Biochemist: A tryptophan sits just short of the C-terminus of this target, a thioesterase domain-containing protein. How does our nanobody meet it?

Target: MTITEQEVAEICVQTMLASDQAVRNLGLTVDQVAAGHVTVSMLVTENLLNGFGTCHGGYIFTLADCAFAFACNSRNQMTVGQHCSITYVNPARRNDRLTAVAKEISQQGRSGLYDVRISNQDGLIVAEFRGHSRIFGGQLASHVDWA

Starting nanobody: QVQLVESGGGSVQAGGSLRLSCAASGNIELIVMLGWFRQAPGKEREGVAALLRRTGKTYYADSVKGRFTVSLDNAKNTVYLQMNSLKPEDTALYYCAALVAVVDEERGTLTTEIYWGQGTQVTVSA

Backbone model:
Amino acid sequence: MTITEQEVAEICVQTMLASDQAVRNLGLTVDQVAAGHVTVSMLVTENLLNGFGTCHGGYIFTLADCAFAFACNSRNQMTVGQHCSITYVNPARRNDRLTAVAKEISQQGRSGLYDVRISNQDGLIVAEFRGHSRIFGGQLASHVDWA
Amino acid sequence: QVQLVESGGGSVQAGGSLRLSCAASGNIELIVMLGWFRQAPGKEREGVAALLRRTGKTYYADSVKGRFTVSLDNAKNTVYLQMNSLKPEDTALYYCAALVAVVDEERGTLTTEIYWGQGTQVTVSA
């Protein structure tokens, strides 16, 4: 059976999700998957709030980092984040649904560059994240062609 | 840590139908893909149909497209293979298979492995 690039991306993301406790514990949802392009969302619950009543920046970072990790691993090459940065633009509040869209900007050999934009349900930009990735190993999932 | 138990094999005349079942148990949350393979006497084992667990998307060998349908009942953790318009060439031992995520916590690595059922015989007479 012949496996497409889209199917490889779905298998890779599902393999990562199968044992990802951080995604489960935060209730993150993977909304869309494609090669180098992954969308993840998170509901801002009361237990994510800081002392000012807005979503803790660390949880926004975690949402972005998850979307980045799925995107950079979506081509079946084991990949880690090497350097990440985030800029917080607007606060997120209780009951906001935050959506992180990770997009591959460049892949030069083992070095990748990804942008993640985080927005709320109204389209307001909450944060901008940039991830620098490094391919470090072989295939994330083997036997995908079931030959 | 995943167990697969097939059932539903048997004998049928050409043009007939059979439905195979495969119940999955154990660490089923680690299952990425479920599917069916077959091995005819004197031939290599070949993939028949597969289903990606997260999306429900299905995949078929060219020789069975339009005749076989793979499906999943998530509540029962059971994958099915509905086989219609059977031909003598479909005679084989049919295996359920699962692609399972495997975590090596000591090395911090993730991979996949295939788990196999015991097989169920399908015989199609002319």

Structural biologist: Numbering each chain sequentially, that is target Trp146, met by binder Met33, Phe37, Ala97 and Leu99. CDR1 and CDR2 face the target's N-terminal helix, while CDR3 reaches both helix and tail. All structures and binding outcomes here are computed, not measured.

Biochemist: The starting design is our first reference. Is it correct that p.Leu30Met with p.Leu110Ile outperforms it?

Structural biologist: Yes, it is predicted to bind better and becomes the reference. In CDR1, Met30 keeps leucine's contact with target Ala18 and adds Ser19. In CDR3, Ile110 retains target Thr15 but gives up Met16 and Leu140. Methionine's longer reach may help, but either edit could be responsible.

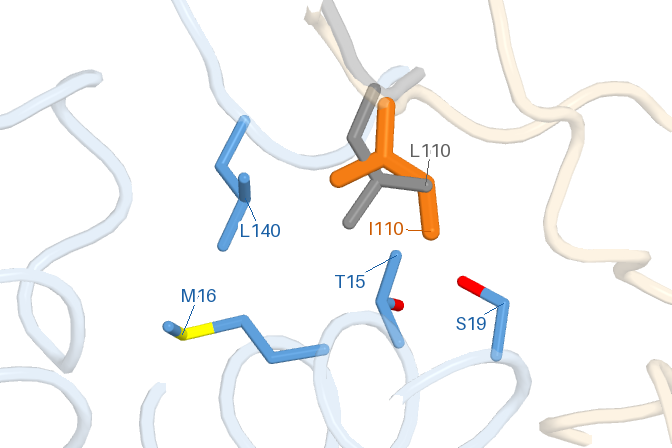
Edit p.Leu110Ile near target Thr15, Met16 and Leu140, with the old side chain gray, the new one orange and target residues blue. These views use one predicted model apiece and draw its polar contacts as dashes; the text counts only contacts that most of the models share.

Biochemist: Would p.Ile114Leu compromise the binder's hold?

Structural biologist: Unlikely; the predicted hold tightens, so the edit stays. This CDR3 isoleucine meets target His143, whereas leucine also reaches Trp146. Binder Trp36 and Ala49 gain backbone hydrogen bonds to Trp146, and Phe37 meets target Ala147, although binder Leu99 leaves the tryptophan. Moving the side chain's branch outward seems to let the tail settle against the framework.

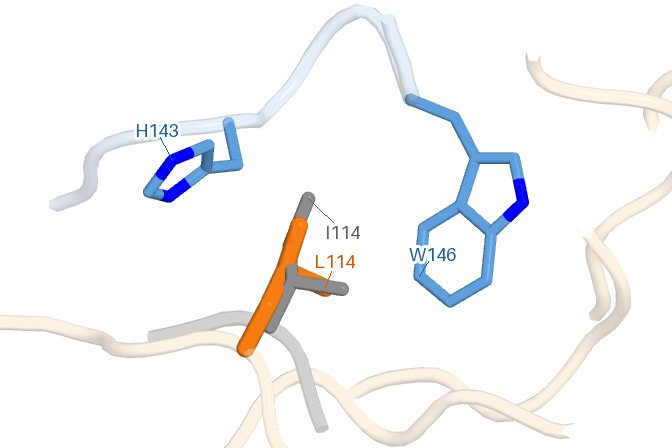
Edit p.Ile114Leu beside target His143 and Trp146.

Biochemist: Would you expect p.Met33Leu with p.Arg54Glu to loosen the hold?

Structural biologist: Yes, the modelled hold loosens greatly, and the reference stands. CDR1's Met33 spans target Ile11 and Trp146; leucine keeps only the latter. In CDR2, Glu54 still meets target Gln14 but lacks arginine's hydrogen bond to the backbone of target Val30. The framework's hydrogen bonds to Trp146 also disappear. Leucine's shorter reach or an acid near target Glu10 could be the cause.

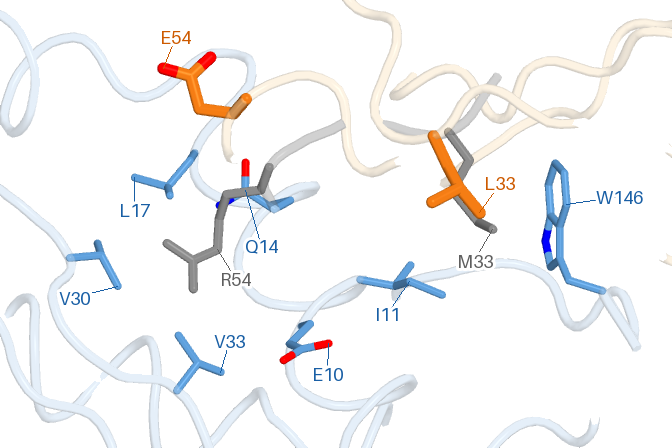
Edits p.Arg54Glu and p.Met33Leu with target Glu10, Ile11, Gln14, Val30 and Trp146.

Biochemist: Predict the consequence of p.Thr55Asn for target engagement.

Structural biologist: Much weaker predicted engagement, so it is dropped. Both residues merely graze target Glu10 from CDR2, which explains little. Farther away, the framework loses its hydrogen bonds to target Trp146 and its contact with Ala147, suggesting an indirect effect.

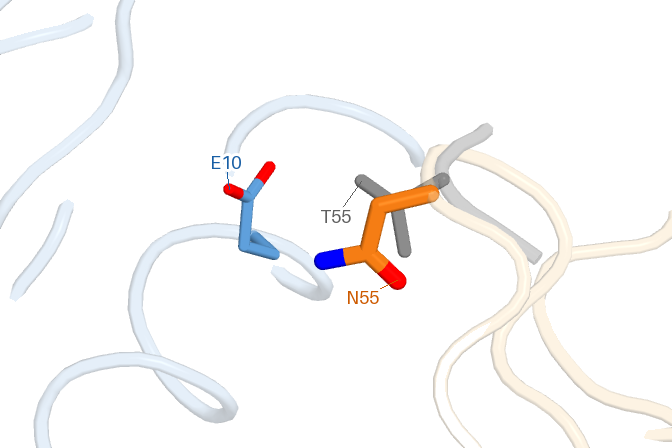
Edit p.Thr55Asn beside target Glu10.

Biochemist: Does the nanobody bind better with p.Ala97Gly and p.Val103Ser?

Structural biologist: No, it is predicted to bind far worse, and neither CDR3 edit stays. Ala97 rests against target Trp146, which glycine hardly reaches. Val103 brushes target Ser19, while serine finds no lasting partner. Removing a methyl group beside the indole ring may leave a gap, though this round cannot separate the edits.

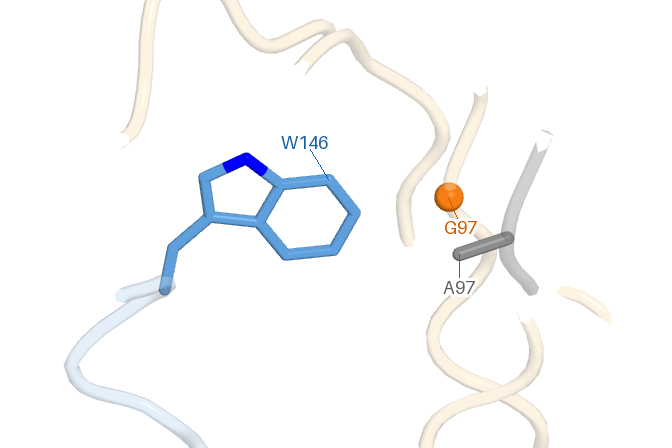
Edit p.Ala97Gly beside target Trp146.

Biochemist: Is it fair to say that p.Thr55Ile with p.Tyr59Met outperforms the reference?

Structural biologist: Yes, in the prediction, and both CDR2 edits carry forward. Ile55 lies against target Glu10, which threonine only grazes. Met59 keeps tyrosine's contact with target Glu7 but not Ile3. Binder Lys57 gains a salt bridge to Glu10, while Arg54 leaves target Gln14 and approaches the like-charged Arg24. Covering glutamate's carbon stem while pairing its charge plausibly outweighs those costs.

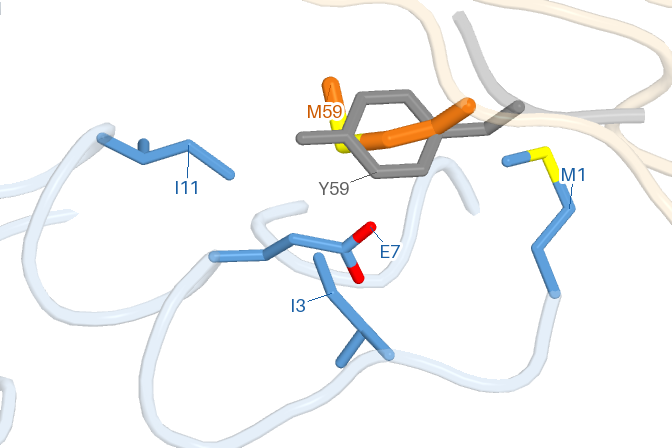
Edit p.Tyr59Met among target Met1, Ile3, Glu7 and Ile11.

Biochemist: Would p.Gly35Tyr with p.Glu113Met likely compromise the hold?

Structural biologist: Yes, severely in the model, so both are dropped. CDR1's Tyr35 contacts target Trp146 more fully than glycine, but binder Met33 and Trp36 lose their interactions with that tryptophan. In CDR3, Met113 loses glutamate's faint contact with target Ser142. The added ring may crowd the tail out of position.

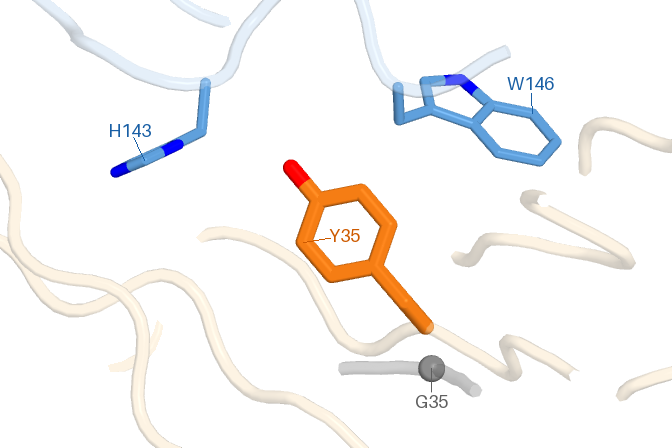
Edit p.Gly35Tyr near target His143 and Trp146.

Biochemist: Should p.Val32Lys with p.Leu52Val loosen the hold?

Structural biologist: Yes, the predicted hold is far weaker, and we keep the reference. There, CDR1's Val32 meets target Gln14 and Thr15, and CDR2's Leu52 covers target Glu10, Ile11 and Gln14. The variant cannot be placed reliably, so its contacts are unknown. Adding charge to this nonpolar binder patch while shortening its leucine could spoil the fit.

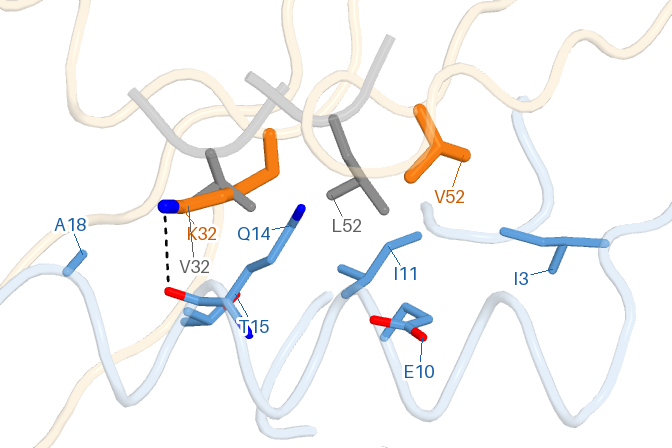
Edits p.Val32Lys and p.Leu52Val with target Glu10, Ile11, Gln14 and Thr15.

Biochemist: What do you predict for engagement with p.Ile55Val and p.Ala101Ser?

Structural biologist: Essentially no predicted change, so the reference stays. Val55 preserves isoleucine's contact with target Glu10. CDR3's Ala101 skims target Thr15 and Ala18, whereas serine sits against Thr15 and hydrogen-bonds to its backbone. Binder Arg54 also gains a salt bridge to Glu10, but Leu52 loses target Gln14. Gains and losses may cancel.

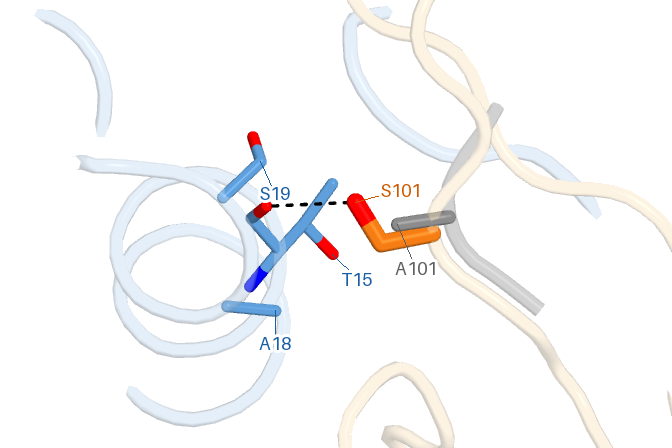
Edit p.Ala101Ser near target Thr15, Ala18 and Ser19.

Biochemist: Is binding better with p.Met33Ala and p.Ile110Leu?

Structural biologist: No, computed binding is far worse, and neither is kept. Binder Leu110 recovers target Met16 and Leu140, but Ala33 loses target Ile11, and the framework's hydrogen bonds to Trp146 vanish. The Leu33 variant shares those losses, suggesting that methionine's length matters, although neither replacement comes alone.

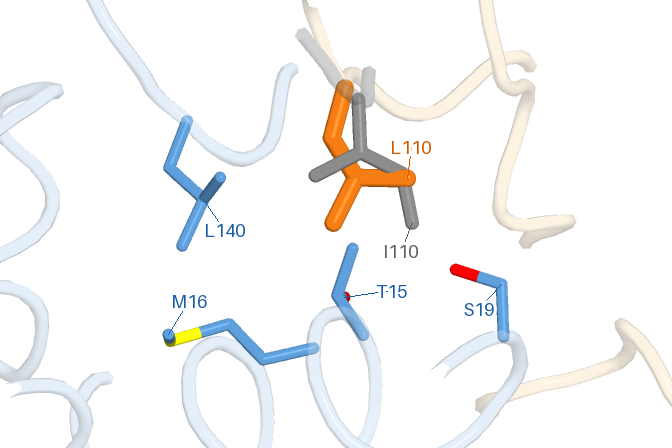
Edit p.Ile110Leu among target Thr15, Met16, Ser19 and Leu140.

Biochemist: Is it correct that p.Leu52Ile with p.Leu114Ile outperforms the reference?

Structural biologist: No, predicted performance is on par, and both leucines stay. Binder Ile52 keeps target Ile11 and Gln14 but loses Glu10; Ile114 keeps target His143 but loses Trp146. The framework's hydrogen bonds survive, perhaps explaining why undoing an earlier gain costs so little here.

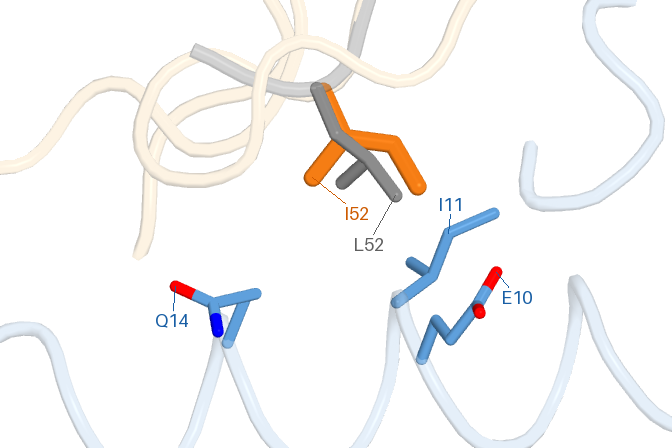
Edit p.Leu52Ile beside target Glu10, Ile11 and Gln14.

Biochemist: Would p.Leu52Phe with p.Thr112Ile compromise the hold?

Structural biologist: Yes, the expected loss is large, so both are discarded. In the reference, CDR3's Thr112 nestles against target Thr15 and Ala141 and hydrogen-bonds to Ser142 through backbone and side chain. Isoleucine lacks the hydroxyl, and phenylalanine may be too bulky where Leu52 meets the helix. With no trustworthy arrangement for this complex, both explanations are tentative.

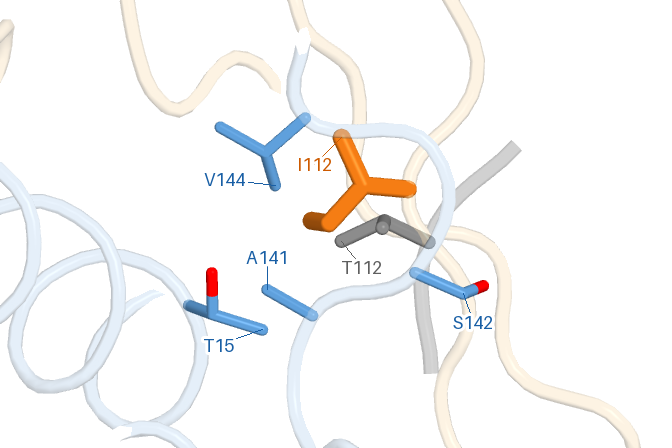
Edit p.Thr112Ile with target Thr15, Ala141, Ser142 and Val144.

Biochemist: Would you expect p.Val32Leu to loosen the hold?

Structural biologist: Yes, sharply in the prediction, so valine stays. Both side chains meet target Gln14 and Thr15, but binder Met30 now loses target Ser19, and Leu52 loses Gln14. Extra bulk may displace these neighbours, though the contacts hardly explain so large a drop.

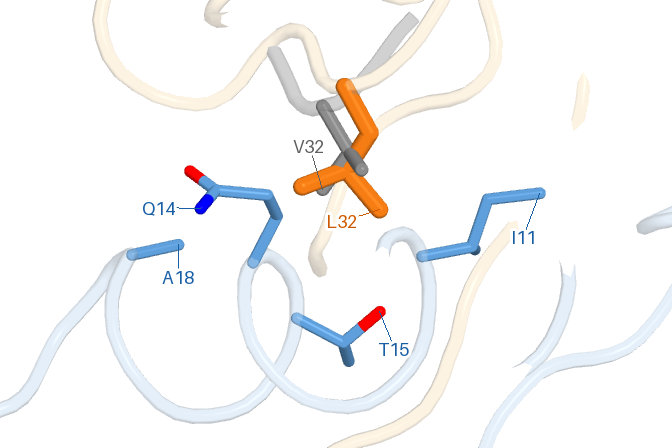
Edit p.Val32Leu among target Ile11, Gln14, Thr15 and Ala18.

Biochemist: Predict how p.Gly35Leu with p.Ala50Trp affects engagement.

Structural biologist: Modelled engagement is much weaker, and the reference stands. Binder Leu35 presses against target Trp146, which glycine only skims. CDR2's Trp50 keeps alanine's contact with it and adds target Met1 and Ile3. Yet the framework loses its hydrogen bonds to Trp146 and its contact with Ala147. As with Tyr35, bulk seems to take space the tail needs.

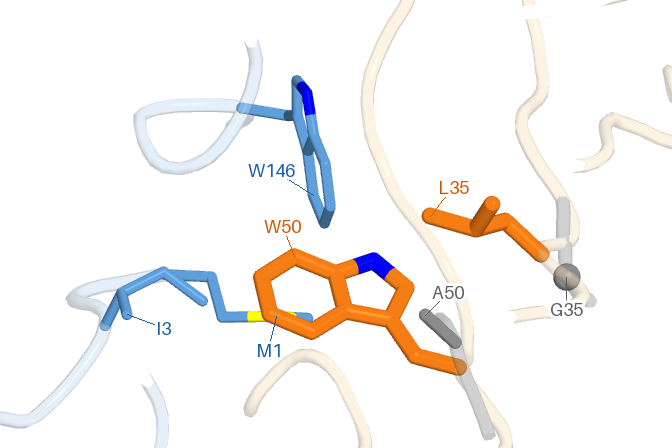
Edits p.Ala50Trp and p.Gly35Leu near target Met1, Ile3 and Trp146.

Biochemist: Does it bind better with p.Thr111Ile and p.Leu114Met?

Structural biologist: No, predicted binding is worse, so neither CDR3 edit stays. Like threonine, Ile111 only brushes target Thr15 and Leu140, now also Met78. Met114 retains target His143 and Trp146. Elsewhere, binder Leu52 slips from target Gln14, and Lys57 stops resting against Glu10. The local contacts offer no clear cause.

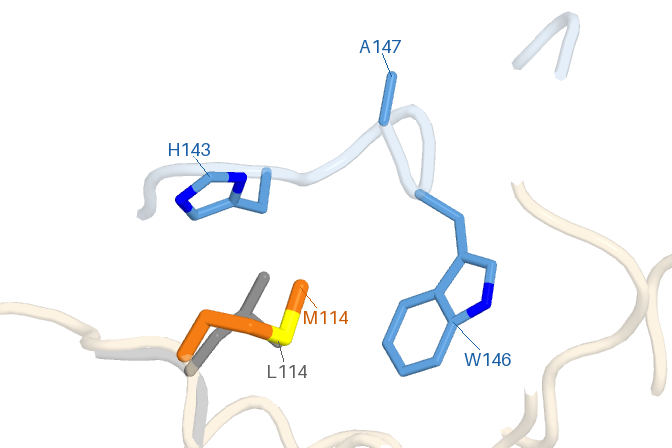
Edit p.Leu114Met beside target His143, Trp146 and Ala147.

Biochemist: Which design is best overall?

Structural biologist: The one carrying p.Leu30Met, p.Thr55Ile, p.Tyr59Met, p.Leu110Ile and p.Ile114Leu. It is predicted to bind far better than the start, with a confidently modelled interface.

Its sequence: QVQLVESGGGSVQAGGSLRLSCAASGNIEMIVMLGWFRQAPGKEREGVAALLRRIGKTMYADSVKGRFTVSLDNAKNTVYLQMNSLKPEDTALYYCAALVAVVDEERGTITTELYWGQGTQVTVSA

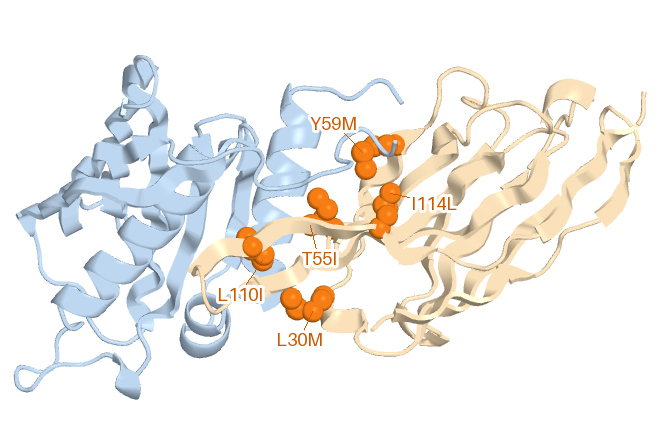
The whole final complex, with the target pale blue, the binder pale orange and side chains that differ from the start as orange spheres.

Biochemist: What does this target want from a binder?

Structural biologist: The predictions favor a roomy nonpolar cradle for target Trp146. That means binder Gly35 and Ala50 kept small, a lining of Met33, Phe37, Ala97 and Leu114, and backbone hydrogen bonds from Trp36 and Ala49. Binder Thr112 supplies a hydroxyl for target Ser142.

Along the helix, they favor the binder's long Met33, compact Val32, leucine or isoleucine at 52, isoleucine or valine at 55, and a positive Lys57 facing the target's glutamates. Met30, Met59 and Ile110 fit too, though their individual contributions are unresolved.

They disfavor Leu32 and Asn55 in the binder most clearly. Paired edits also caution against filling the tryptophan's space, shortening Met33, putting an acid at 54 or removing Thr112's hydroxyl.